# A nanobody against a polyhydroxyalkanoic acid system protein

The target is a polyhydroxyalkanoic acid system protein from Halieaceae, or possibly one domain of it. The binding site brings together two helical stretches and their adjoining loops, one near each end of the chain.

Target sequence: MSDIRLSRTHSLSSEEREVVMSALVEYLVETLNATVKRSTDRVTFRGKGYGGHVTLDAGTVEGSVRLGGMMKPLKGVISREIGKVLDNYLGAP

Starting nanobody: QVQLVESGGALVQPGGSLRLSCAASGFTGPPNIMRWYRQAPGKEREWVAGMIVAIGKSSYEDSVKGRFTISRDDARNTVYLQMNSLKPEDTAVYYCNVIRGTEYWGQGTQVTVSS

The predicted pose of the binder on its target:
Amino acid sequence: MSDIRLSRTHSLSSEEREVVMSALVEYLVETLNATVKRSTDRVTFRGKGYGGHVTLDAGTVEGSVRLGGMMKPLKGVISREIGKVLDNYLGAP
Amino acid sequence: QVQLVESGGALVQPGGSLRLSCAASGFTGPPNIMRWYRQAPGKEREWVAGMIVAIGKSSYEDSVKGRFTISRDDARNTVYLQMNSLKPEDTAVYYCNVIRGTEYWGQGTQVTVSS
Repeated sequence: MSDIRLSRTHSLSSEEREVVMSALVEYLVETLNATVKRSTDRVTFRGKGYGGHVTLDAGTVEGSVRLGGMMKPLKGVISREIGKVLDNYLGAP
Repeated sequence: QVQLVESGGALVQPGGSLRLSCAASGFTGPPNIMRWYRQAPGKEREWVAGMIVAIGKSSYEDSVKGRFTISRDDARNTVYLQMNSLKPEDTAVYYCNVIRGTEYWGQGTQVTVSS
């Protein structure tokens, strides 16, 4: 069960999806110090007090994040920030 | 009202260069994604190049890598496609495509590469 779930449609080409996924991995590792496992369409991540995944296929992006107890009060803030990032990368719905 | 207007399409010889422009108006801020597509006669429209603005990274379809460059002028709200080393197979109508909340298309500009 996740604390945050987001889903959007998009029209990214396969090349554009690779750019987005590579940028996501870079951010998670270098900025957030997360542990990341990447497959073709999916990034799974785990950091201090959070974990989850992002799946980016040909027409849809889905994200799921679990928050540890100390981070649960920040759910609303984190959800809004994730929404802003998706808007910037994929266009607002 | 949002408008995208392409220009710069022309007849050129193989090996030549063109720069296409896409003037965008009516947007309330920078676009999220900027792209070029093309459609040759009898073929489906295909993605050629794109830029995801927030990332500042561009990407290209394999057949145009190293020959085409997408760029933008933030001050003029204009998207460019520099096309070098043009080949007959680059002949197509080129369309500007922008995502800013929703997807917008220009009307297209004709590029013909022929002797």

Residues are numbered sequentially along each chain, not by an antibody scheme. All structures and binding changes here are computational predictions, not experimental observations.

On the target, a loop spanning S11 to S13 leads into a helix bearing acidic E15 and E16 and nonpolar V19, V20 and A23. The other half of the site is helical from D87 to L90, then forms a loop at G91 and A92. Every change below is made in the nanobody, on the best design so far.

## The three loops around the site

Mutant R35K behaves in the model as a severely compromised binder. In CDR1, R35 packs against target E16, forms a salt bridge with it, and hydrogen-bonds to target S11, including its backbone. With lysine, no reliable pose emerges. The charge is kept, so what matters is probably arginine's reach and its broad guanidinium group, which can serve several partners at once.

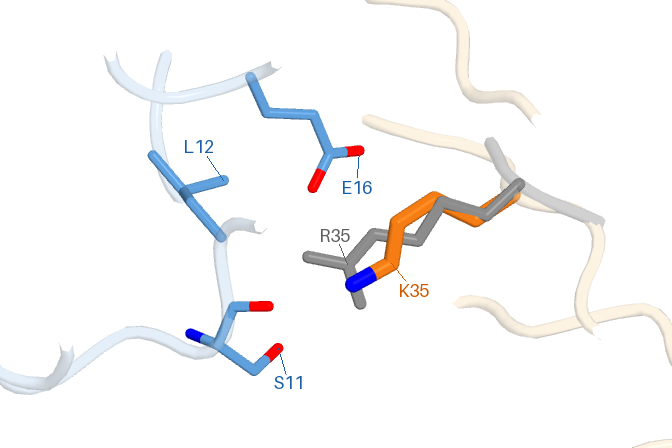
R35K laid onto the earlier pose beside target S11, L12 and E16, with the old side chain gray, the new one orange and the target blue. Dashes in these pictures mark polar contacts in a single prediction; the description keeps to bonds found in a majority of the models.

N32S + S59D + I99W, compared with the starting design, is predicted to reduce affinity sharply. Originally, N32 in CDR1 grazes target D87, N88 and G91, S59 in CDR2 rests against target E15, and I99 in CDR3 brushes target S11, L90 and G91. The mutant cannot be placed with confidence, and no single change can yet be blamed.

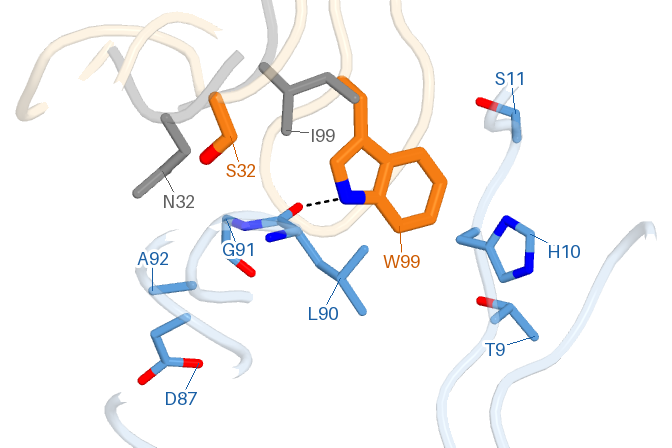
N32S and I99W with target T9 to S11, D87 and L90 to A92.

I52V greatly weakens predicted affinity. This CDR2 isoleucine only lightly touches target E16, V19, V20 and Y89, yet removing one carbon leaves no dependable pose. Its full length may be needed to fill the space between the two helices.

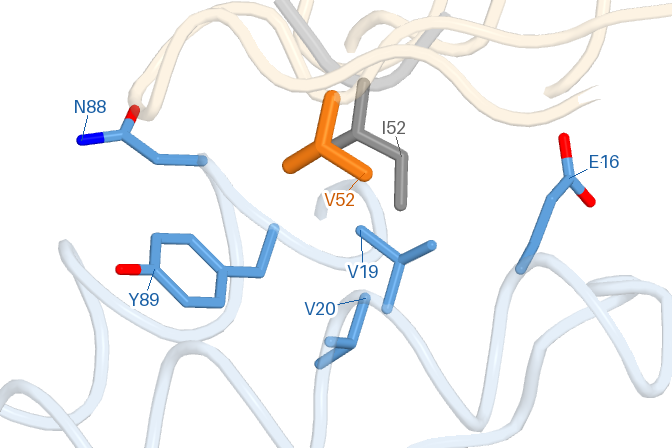
I52V with target E16, V19, V20, N88 and Y89.

Versus the starting design, E103R is probably a far weaker binder. E103, in CDR3, just reaches target S11, and reversing its charge leaves the binding mode unresolved. So slight a contact does not explain the loss.

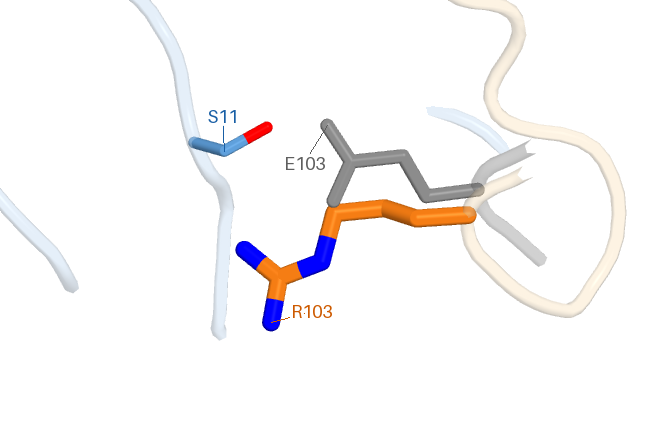
E103R laid onto the earlier pose beside target S11.

With S59D alone, the nanobody's modelled hold on the target is much looser. Serine sits against target E15, whereas aspartate yields no convincing complex. A larger, negative side chain plausibly fits badly beside a glutamate. This change could by itself account for the earlier triple mutant, though that does not clear the other two.

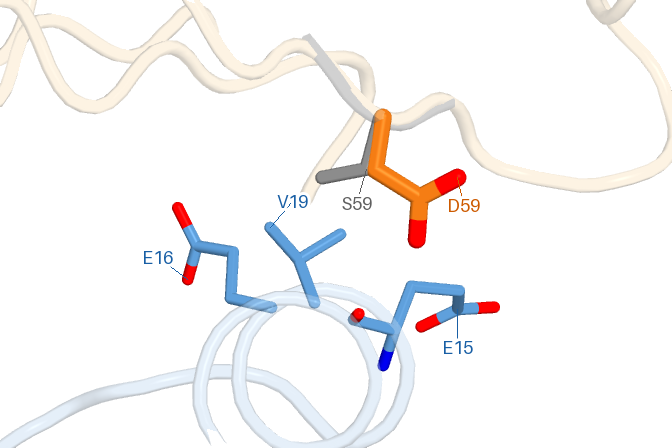
S59D laid onto the earlier pose beside target E15, E16 and V19.

## CDR3 at the edge of the interface

Mutant R100G behaves in the model as an improved binder. Neither arginine nor glycine makes a lasting target contact here, so the effect is presumably indirect, perhaps through loop shape or charge. R100G is carried forward.

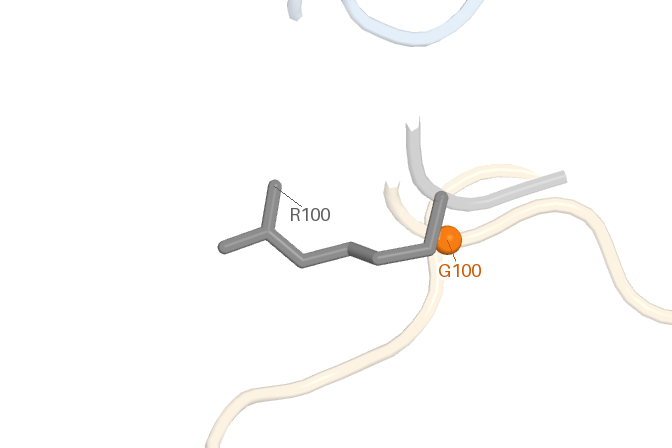
R100G, with no target residue close enough to draw.

T102R, compared with the best design so far, is predicted to reduce affinity. Both the old and new side chains lack steady contact with the target, leaving the loss unexplained. T102 stays.

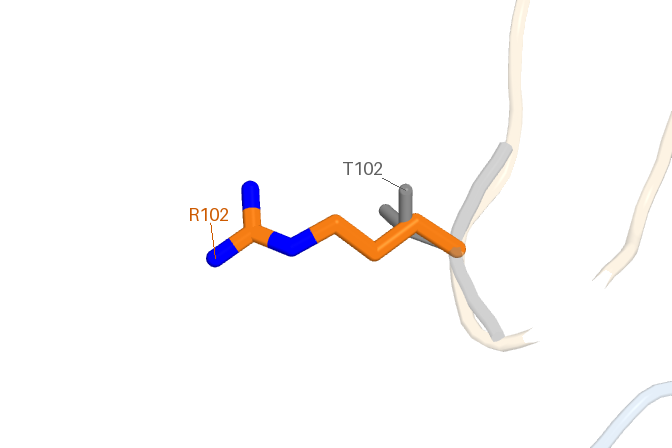
T102R, with no target residue close enough to draw.

E103Q markedly weakens predicted affinity. The glutamate has no steady target contact in this design, and glutamine merely brushes target S11. Since both this similarly sized amide and arginine fare badly, the negative charge may matter, although the contacts do not show how.

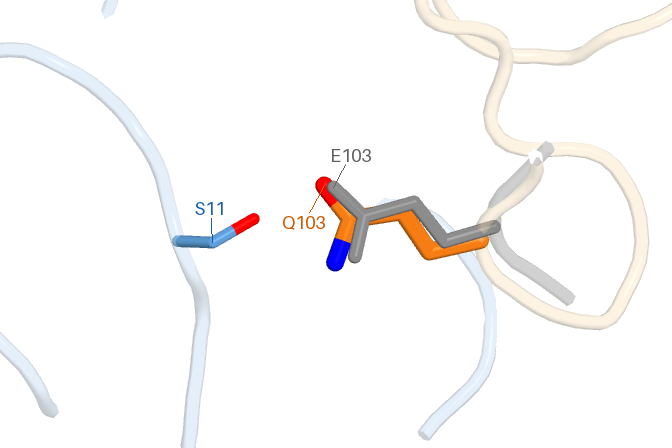
E103Q beside target S11.

## CDR1 and the neighboring loops

Versus the best design so far, R35L is probably a much weaker binder. Leucine can supply neither the salt bridge to target E16 nor the hydrogen bonds to target S11, and no reliable pose is found. As with lysine, arginine's polar network appears hard to replace.

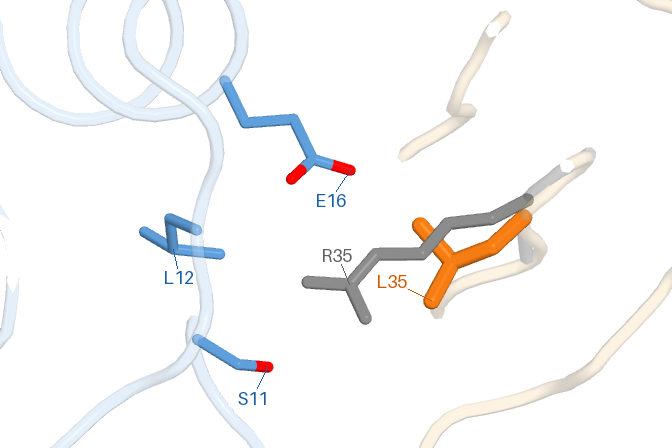
R35L laid onto the earlier pose beside target S11, L12 and E16.

The modelled hold of G50P + A54V + G101M is far looser than that of the best design so far. In CDR2, G50 grazes target E16 and A54 packs against target N88 and Y89, while G101 in CDR3 skims target A92. The mutant has no trustworthy pose. Replacing two glycines could restrict the backbone, but the three effects cannot be separated.

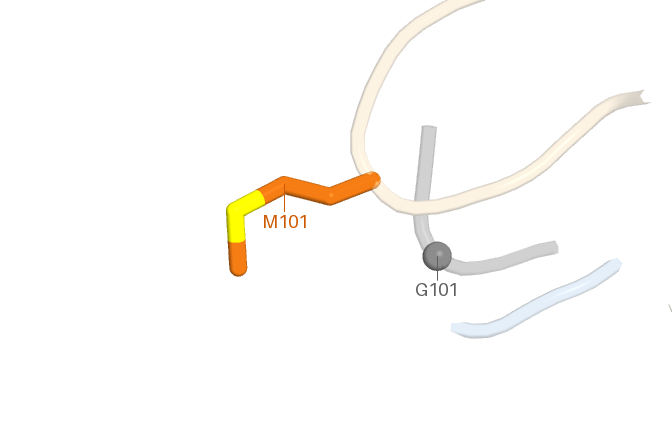
G101M laid onto the earlier pose, with no target residue close enough to draw.

Mutant I33M + M34L + T102R behaves in the model as an improved binder. Where I33 lies against target L90, M33 lies against target Y89. Position 34 makes no steady target contact either way, and R102 now lightly touches target D87, G91 and A92.

The surroundings shift too. Nanobody R35 gains packing with target E16, I99 with target Y89, and framework Y37 hydrogen-bonds to the target's S11 backbone. N32 loses its packing with target G91, and I55 with target V20 and Y89. Because T102R alone is unfavorable, the gain presumably needs one or both CDR1 changes, but neither is tested separately. All three are carried forward.

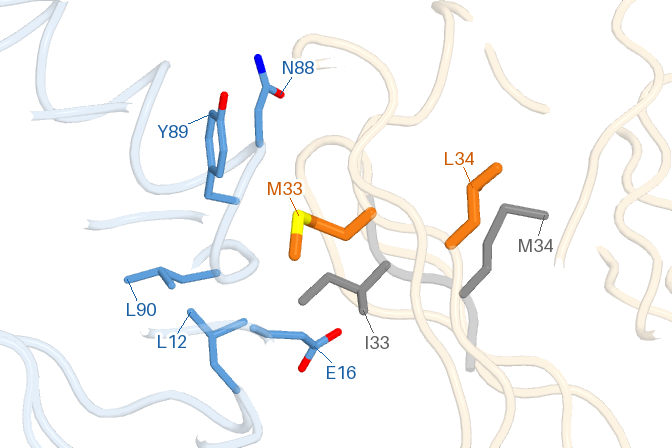
I33M and M34L with target L12, E16, N88, Y89 and L90.

S59R + I99T + R102Y, compared with this new best design, is predicted to reduce affinity greatly. Beforehand, S59 brushes target E15, E16 and V19, I99 packs against target Y89 and L90, and R102 grazes target D87, G91 and A92. Afterward, the pose is uncertain. Smaller, polar threonine may cover that hydrophobic patch poorly, but any of the changes could be responsible.

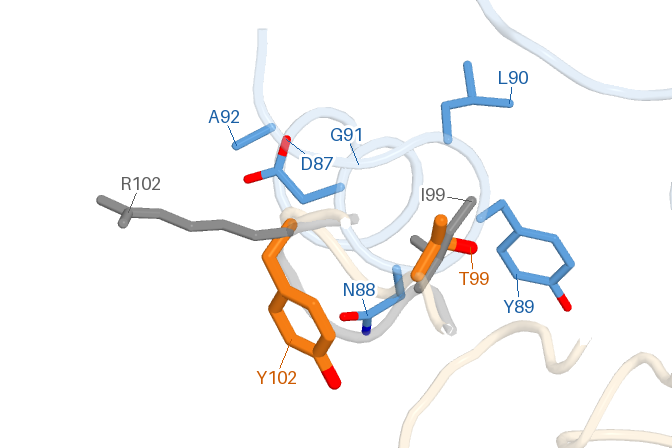
I99T and R102Y laid onto the earlier pose beside target D87 to A92.

N32L strongly weakens predicted affinity. Asparagine packs against target N88, and leucine reaches target Y89 as well. Meanwhile, nanobody I52 loses its packing with target Y89 and I55 with target A23, S59 settles against target E15, and G101 switches its backbone hydrogen bond from target D87 to N88. The added nonpolar contact seems to come at the expense of CDR2's fit.

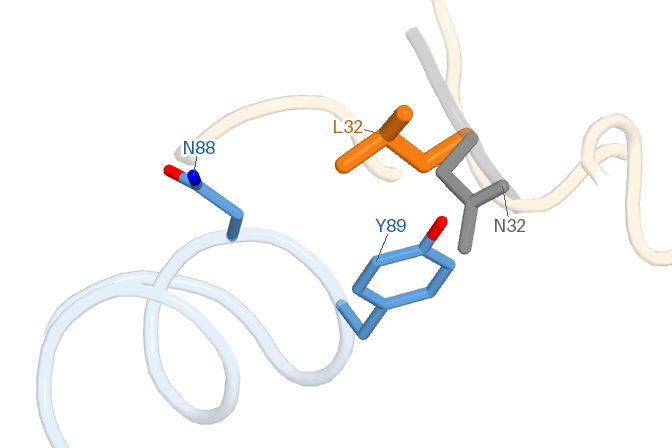
N32L beside target N88 and Y89.

Versus the best design so far, P30E is probably the stronger binder. Neither residue at this CDR1 position touches the target steadily. Nanobody N32 and I55 both gain packing with target Y89, while three hydrogen bonds disappear: Y37 and E103 to target S11, and G101 to target D87. Removing proline may let the loop settle differently around the tyrosine. P30E is carried forward.

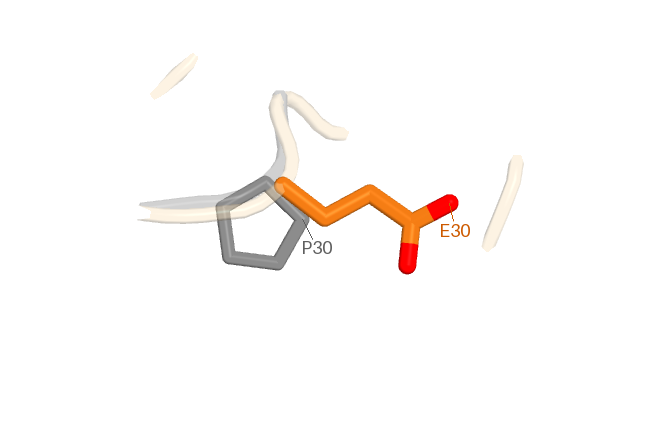
P30E, with no target residue close enough to draw.

Judged against this updated design, R35G has a much looser modelled hold. Glycine removes the side chain that pairs with target E16 and hydrogen-bonds to the target's S11 backbone, and no credible pose remains. This again suggests that arginine anchors the complex.

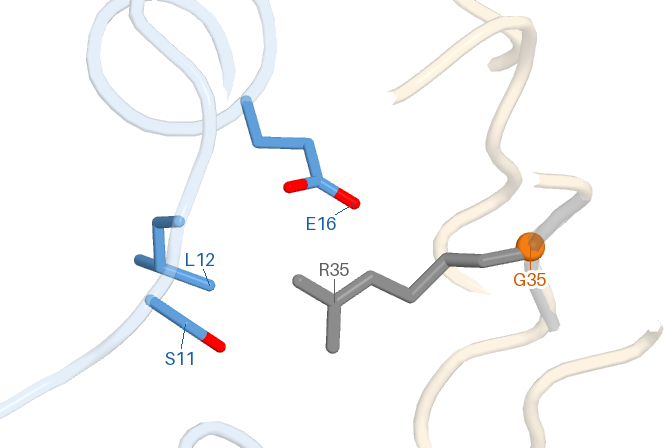
R35G laid onto the earlier pose beside target S11, L12 and E16.

## CDR2 and CDR1 against the two helices

Mutant S59W behaves in the model as a badly compromised binder. Tryptophan turns serine's light touches on target E15, E16 and V19 into real packing. However, nanobody I52 and I55 both lose their packing with target V19, and I55 also loses target Y89. The bulky ring may prop CDR2 away from the helices. Taken with aspartate, this suggests that position 59 suits a small, neutral residue.

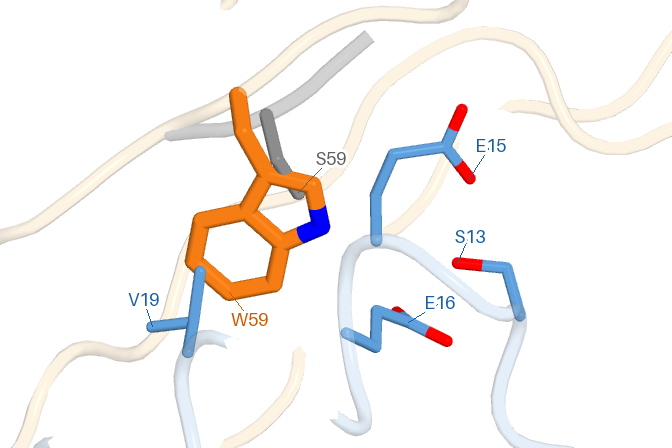
S59W with target S13, E15, E16 and V19.

N32L, now tested with E30 present, is predicted to reduce affinity sharply. Here asparagine hydrogen-bonds to the target's N88 backbone and packs against target N88 and Y89. Leucine keeps only the packing. Again S59 gains contact with target E15 and G101 a backbone bond to target N88, while I52 loses target Y89 and I55 loses target V19 and A23. Disturbed CDR2 packing is common to both N32L mutants, so the missing hydrogen bond is probably only part of the cost.

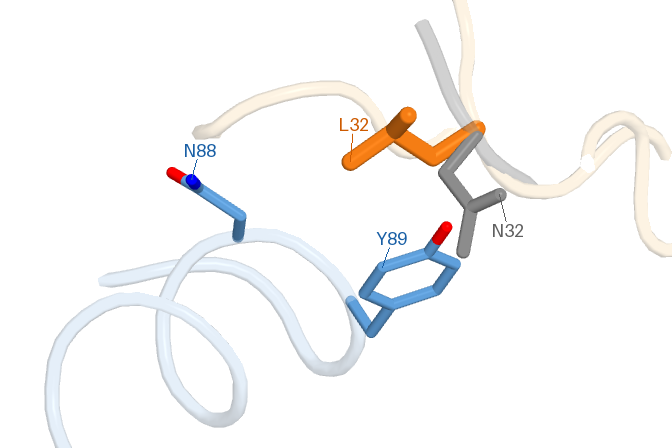
N32L in the E30 background beside target N88 and Y89.

A54I leaves predicted affinity about as it is. Alanine and isoleucine both just skim target Y89, so the extra bulk apparently finds little to grip. A54 stays.

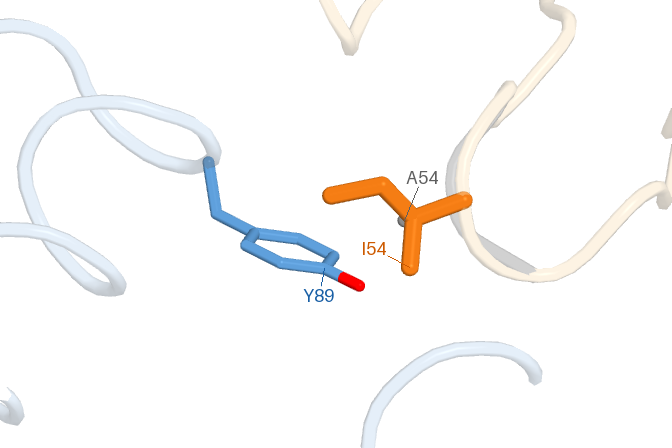
A54I beside target Y89.

## What this target wants from a binder

The best design overall carries P30E + I33M + M34L + R100G + T102R and is predicted to bind far better than the starting nanobody, with a confidently modelled interface.

Final nanobody: QVQLVESGGALVQPGGSLRLSCAASGFTGEPNMLRWYRQAPGKEREWVAGMIVAIGKSSYEDSVKGRFTISRDDARNTVYLQMNSLKPEDTAVYYCNVIGGREYWGQGTQVTVSS

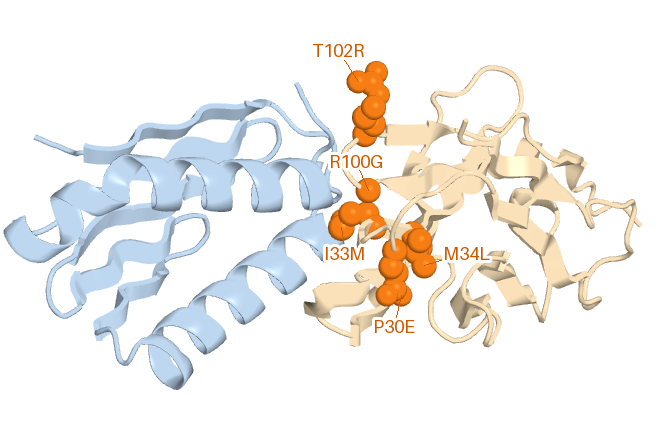
The whole final complex, with the target pale blue, the nanobody pale orange and side chains that differ from the start as orange spheres.

The predictions favor a polar anchor beside a hydrophobic patch. The anchor is nanobody R35, linking target E16 to the target's S11 backbone; lysine, leucine and glycine all fall far short. Framework W47 packs alongside, against target S13, E15 and E16, and hydrogen-bonds to E16. Nanobody D62 lies near the like-charged target E15, but neither W47 nor D62 is varied.

The patch centers on target Y89, which meets nonpolar M33, I52, I55 and I99 from the nanobody. Between them, these also cover target V19, A23 and L90. At the rim, the predictions favor asparagine at position 32, bonded to the target's N88 backbone, and retain G101, whose backbone bonds to target N88 and A92.

They also favor small, neutral serine at position 59 and, for less evident reasons, E30, G100 and E103, so positions with little direct contact deserve attention. The changes to avoid are replacing R35, shortening I52, removing the charge of E103, putting acid or bulk at position 59, and adding local packing that costs CDR2 its fit against the helices.